Designing a minibinder for ribosomal protein L26

The starting design is a 68-residue minibinder whose two helices lie against the target, a putative eukaryotic 60S ribosomal protein L26. Nothing here is measured in a lab: structures and outcomes alike are computed.

Target: MKFNKQKSSSRRKMRKAHFTAPAGLRRKIMSSKLSKELRLKYKTRSLPVRKDDEVLICRGHNHGREGKVVKINRKRYKIYVERVTREKVNGESTFIGIHPSNVVLTKLKVDKNRKKILDRKAAKEN

Starting design: GEEEEEERRRLLRGAIKFYKKELEWYRRRFREIARRPPSERRERLLEAHEEMMEFLREQIRDFEELLQ

Helix 1 runs from the target's Pro22, Leu25 and Ile29 to its Arg59, His99 and Asn102. Helix 2 covers target Ser32 and Ser101 and forms salt bridges with Lys28, Lys33 and Arg45. Each variant mutates the incumbent, the best binder so far, and is compared with it.

What happens with E7R and F55Y? Glu7 in helix 1 pairs with target Arg26, while Phe55 in helix 2 packs against target Ser32, Lys33, Ser46 and Ser101. Predicted binding is greatly reduced. Arg7 faces a like charge, and Tyr55 hydrogen-bonds to the target's Ser31 backbone but packs only on Lys33. Repulsion and lost packing may both contribute.

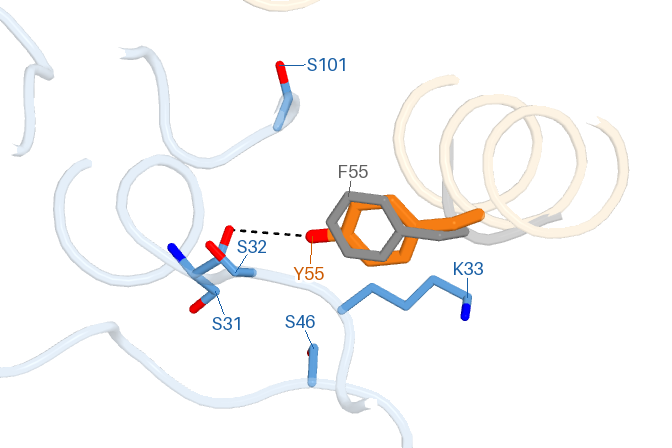
F55Y near target Ser31, Ser32, Lys33, Ser46 and Ser101, with the old side chain gray, the new one orange and target residues blue. In every panel, a dashed line is a polar contact in that particular model; some don't hold up in repeat predictions, and the text doesn't count them.

How do E22M and W25F fare in helix 1? Glu22 bonds with target Arg59 and Asn102, and Trp25 rests on Arg59. The modelled interaction gets far weaker, leaving no reliable pose. Removing both a countercharge and some aromatic surface probably loosens the hold on Arg59.

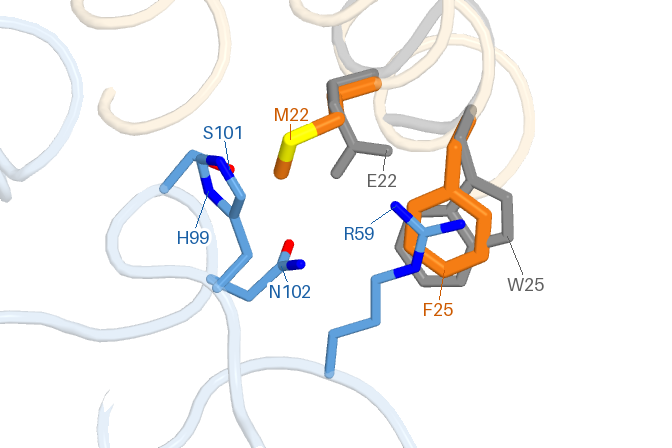
E22M and W25F overlaid on the incumbent's pose, with target Arg59, His99, Ser101 and Asn102.

What about E4Y with F63L? Glu4 in helix 1 grazes target Pro22, and Phe63 in helix 2 covers target Lys28 and Ile29. The variant is predicted to bind more weakly. Tyr4 finds target His18 and Ala21, but the smaller Leu63 only brushes Leu25 and Lys28, suggesting that lost packing outweighs the gain.

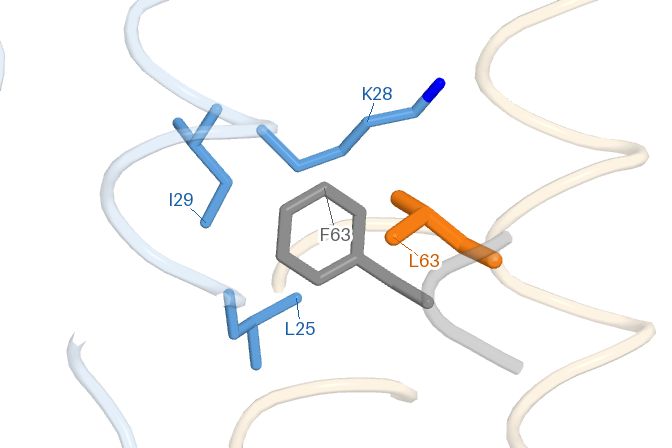
F63L beside target Leu25, Lys28 and Ile29.

What follows from Y19D and D62P? Tyr19 in helix 1 hydrogen-bonds to the target's Ile29 backbone, and Asp62 in helix 2 pairs with target Lys28. Predicted binding is sharply reduced, and the pose becomes uncertain. Aspartate lacks tyrosine's reach, while proline removes a charge and may distort the helix.

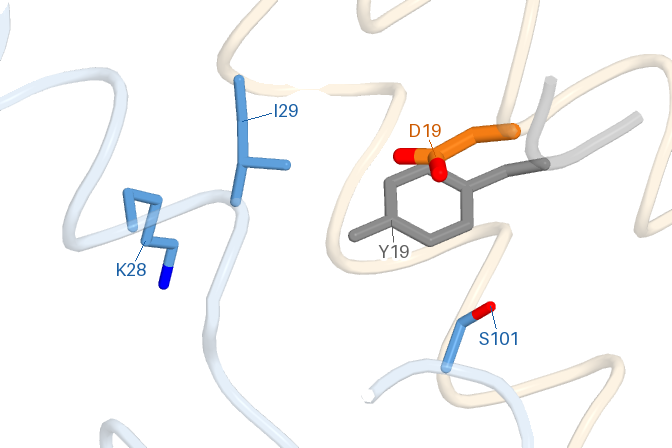
Y19D with target Lys28, Ile29 and Ser101.

How does helix 1 respond to F18H and K21R? Phe18 leans on target His99, whereas Lys21 has no lasting contact. Predicted binding is improved, and this variant becomes the incumbent. His18 keeps the packing and adds hydrogen bonds to target His99 and Ser101, while Arg21 stays free. A polar ring plausibly suits this polar loop, though the mutations are not tested separately.

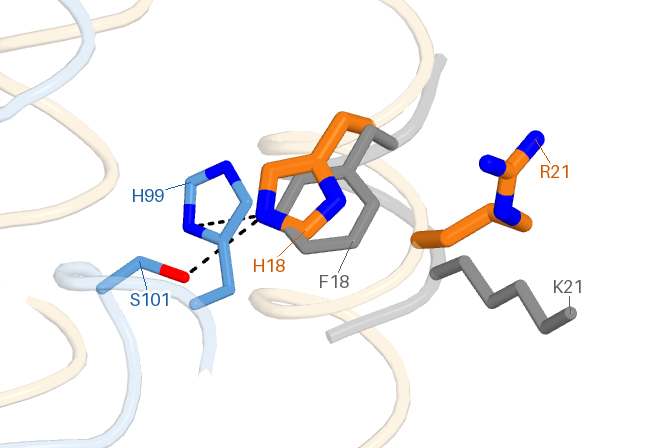
F18H and K21R, shown with target His99 and Ser101.

What do E3S and L56Y do? Glu3, in the binder's opening loop, makes no stable contact, and Leu56 in helix 2 just reaches target Ser101. The modelled interaction gets stronger, so both mutations join F18H and K21R in the incumbent. Tyr56 packs on target Ser101 and hydrogen-bonds to its backbone and to Asn102. Ser3 stays clear, so tyrosine's reach and hydroxyl are the likelier, though unproven, explanation.

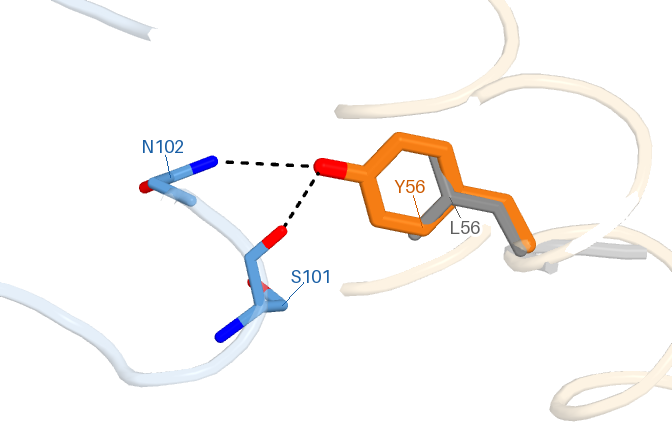
L56Y next to target Ser101 and Asn102.

Where do R29Y and Q59E lead? Binder Arg29 in helix 1 has no regular partner, and Gln59 in helix 2 skims target Lys28 and Ser31. Predicted binding is reduced. Tyr29 remains unengaged, while Glu59 forms salt bridges with target Lys28 and Arg45. Binder Glu47 loses its bridge to target Lys36, but the contacts do not clearly explain the result.

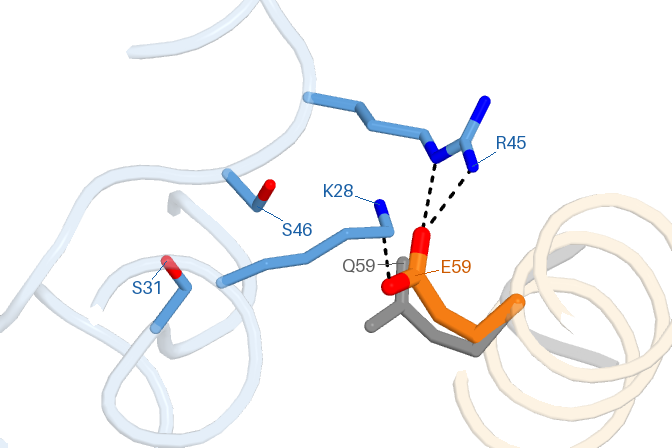
Q59E among target Lys28, Ser31, Arg45 and Ser46.

What is the effect of R8N and Q68W? Arg8 in helix 1 hydrogen-bonds to target Thr20 and lies against Leu25, while the binder's terminal Gln68 grazes target Lys16. The modelled interaction gets weaker. Asn8 keeps both partners and adds a backbone bond to target Ala17, and Trp68 rests on target Lys13. These contacts offer no obvious cause.

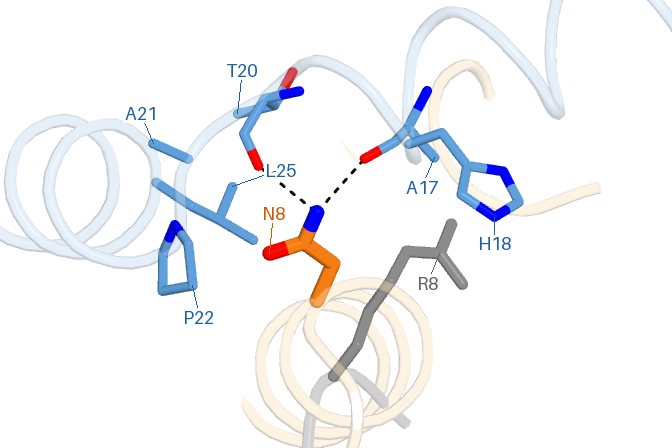
R8N with target Ala17, His18, Thr20, Ala21, Pro22 and Leu25.

How do E22W and E58D compare? Glu22 in helix 1 holds target Arg59 and Asn102, and Glu58 in helix 2 both packs and pairs with target Arg45. This variant is predicted to bind more weakly. Trp22 lies on Arg59 without either polar bond, and the shorter Asp58 keeps only its salt bridge. Glutamate's combination of charge and length seems useful at both sites.

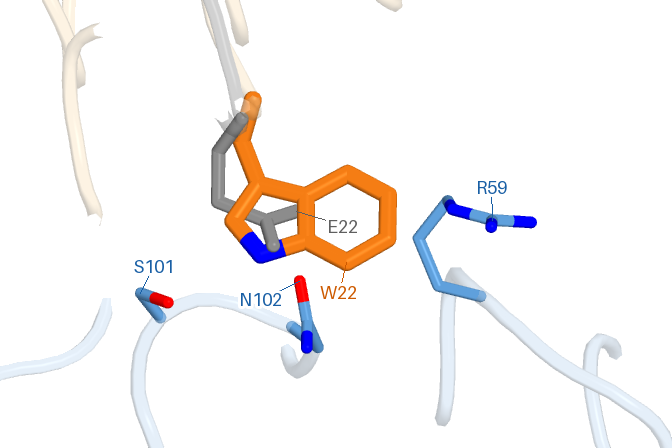
E22W near target Arg59, Ser101 and Asn102.

What comes of Y56R and E58P in helix 2? Tyr56 engages target Ser101 and Asn102, and Glu58 pairs with target Arg45. Predicted binding is reduced. Arg56 retains Ser101 but loses Asn102, Pro58 lets go of Arg45, and binder Glu22 loses its bridge to target Arg59. Proline may also strain the helix.

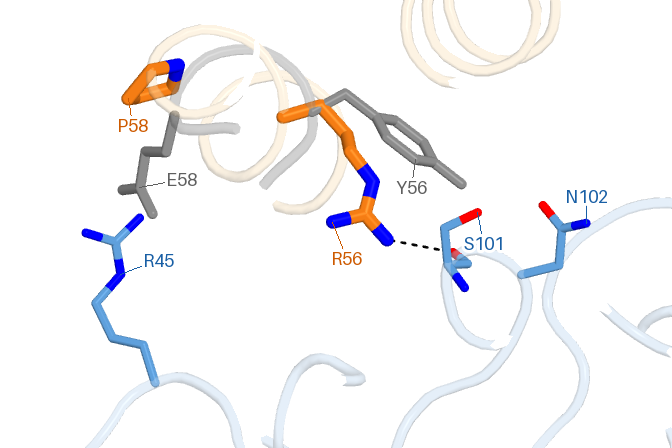
Y56R and E58P with target Arg45, Ser101 and Asn102.

What if helix 1 takes L11F and Y19N? Leu11 nestles among target Pro22, Leu25 and Arg26, and Tyr19 now packs on target Ser101. The modelled interaction becomes much weaker, with no dependable pose. Phenylalanine may crowd its site, while asparagine, like aspartate earlier, may be too small to replace Tyr19.

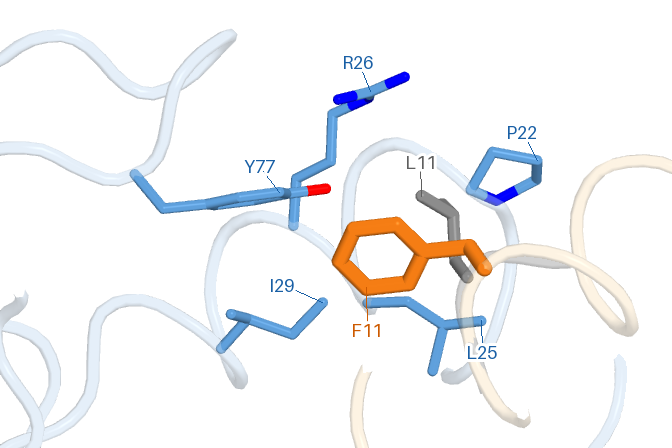
L11F overlaid on the incumbent's pose, with target Pro22, Leu25, Arg26, Ile29 and Tyr77.

How do R10N and F63Y turn out? Arg10 in helix 1 sits near the like-charged target Arg26, and Phe63 in helix 2 covers target Lys28 and Ile29. Predicted binding is reduced. Asn10 removes the charge conflict, and Tyr63 keeps its packing and bonds to the Ile29 backbone. However, binder Phe55 loses target Ser46 and Ser101, so the added hydroxyl may shift helix 2.

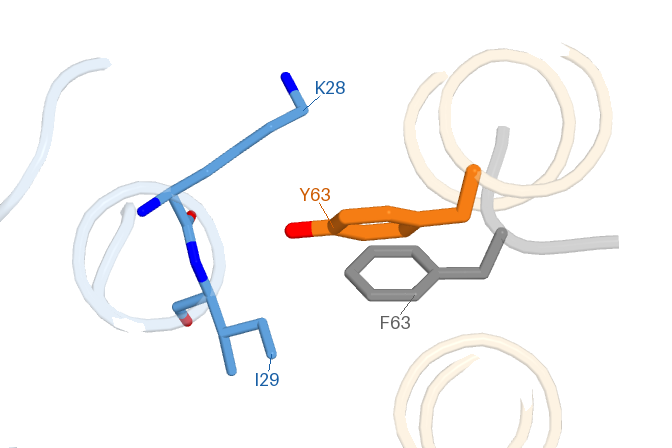
F63Y against target Lys28 and Ile29.

What changes with W25D and E47N? Trp25 in helix 1 rests on target Arg59, and Glu47 in helix 2 pairs with target Lys36. The design is predicted to bind more weakly. Asp25 scarcely reaches Arg59, and Asn47 loses the salt bridge. A short acid appears to be a poor substitute for a broad ring against this arginine.

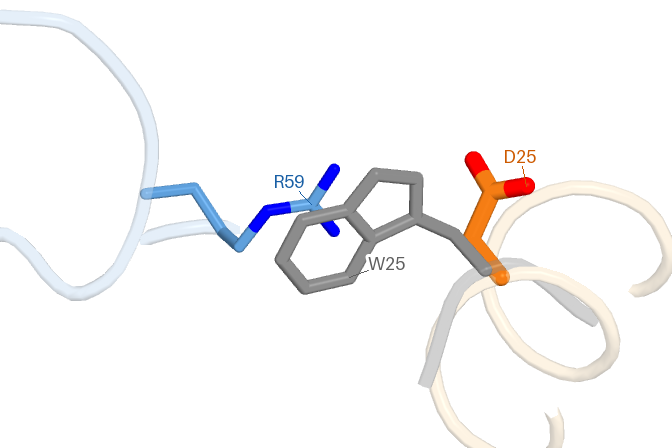
W25D beside target Arg59.

How does helix 2 take F55M and Y56N? Phe55 spans target Ser32, Lys33, Ser46 and Ser101, while Tyr56 bonds to Ser101 and Asn102. The modelled interaction gets far weaker. Met55 keeps only Lys33, and Asn56 has no steady partner. Losing both rings probably leaves this surface poorly covered.

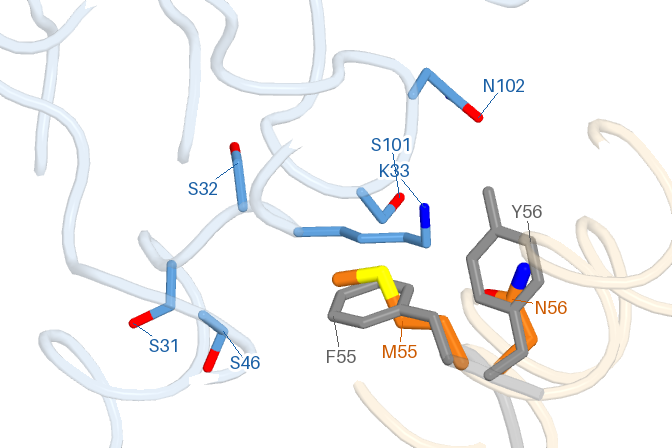
F55M and Y56N with target Ser31, Ser32, Lys33, Ser46, Ser101 and Asn102.

What results from E54M and F55K, also in helix 2? Glu54 brushes target Arg45, and Phe55 fills its site by target Ser32, Lys33, Ser46 and Ser101. Predicted binding is greatly reduced. Met54 makes no lasting contact, and Lys55 packs only on the like-charged Lys33. Tyrosine and methionine lose the same packing here, suggesting that phenylalanine's shape matters.

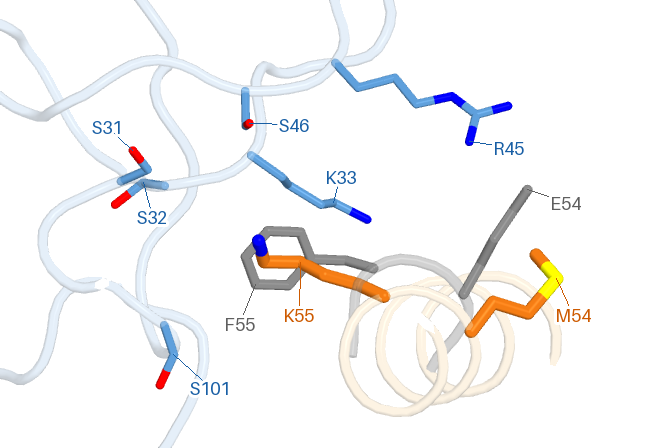
F55K and E54M with target Ser31, Ser32, Lys33, Arg45, Ser46 and Ser101.

What do E22S and Y26Q bring to helix 1? Glu22 bonds with target Arg59 and Asn102, and Tyr26 packs on Arg59. The modelled interaction gets weaker. Ser22 hydrogen-bonds to both partners, and Gln26 to the target's Cys58 backbone. Neutral bonds apparently cannot replace a salt bridge and a ring, and binder Phe55 also loses some packing.

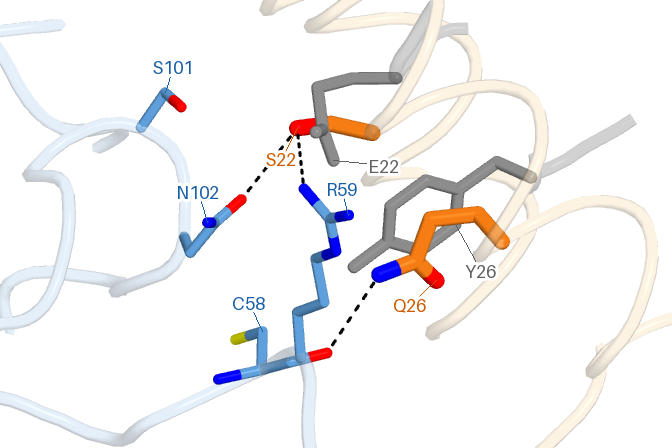
E22S and Y26Q near target Cys58, Arg59, Ser101 and Asn102.

The best design carries E3S, F18H, K21R and L56Y. It has a confidently modelled interface and is predicted to bind far more tightly than the start.

Final design: GESEEEERRRLLRGAIKHYKRELEWYRRRFREIARRPPSERRERLLEAHEEMMEFYREQIRDFEELLQ

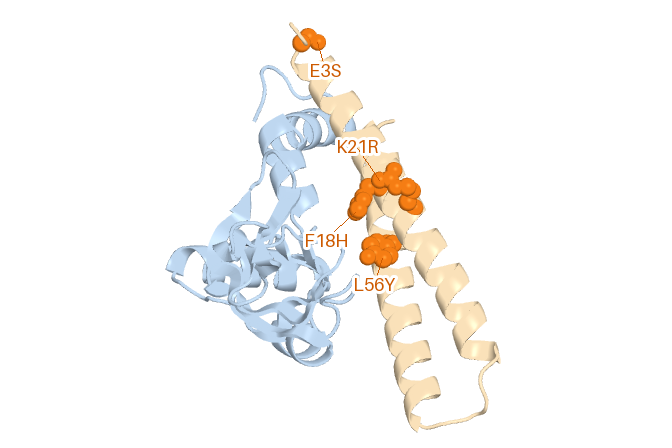
The final complex, with the target pale blue, the binder pale orange and side chains that differ from the start as orange spheres.

Because mutations come in pairs, individual preferences are inferred. The predictions favor polar rings at binder positions 18 and 56, where histidine and tyrosine both pack and hydrogen-bond against target His99, Ser101 and Asn102. They favor retaining Phe55 and Phe63 for packing, Tyr19 by target Ser101, and Leu11 against the target's Pro22 and Leu25. Target Arg59 appears best served by the binder's acidic Glu22 together with aromatic Trp25 and Tyr26. Binder Glu7, Glu47, Glu58 and Asp62 complement target Arg26, Lys36, Arg45 and Lys28, respectively.

The predictions disfavor shrinking the interface rings, adding hydroxyls to the two phenylalanines, putting proline in helix 2, and trading salt bridges for neutral or like-charged groups. An extra hydrogen bond or salt bridge does not guarantee better predicted binding, particularly when existing contacts are lost.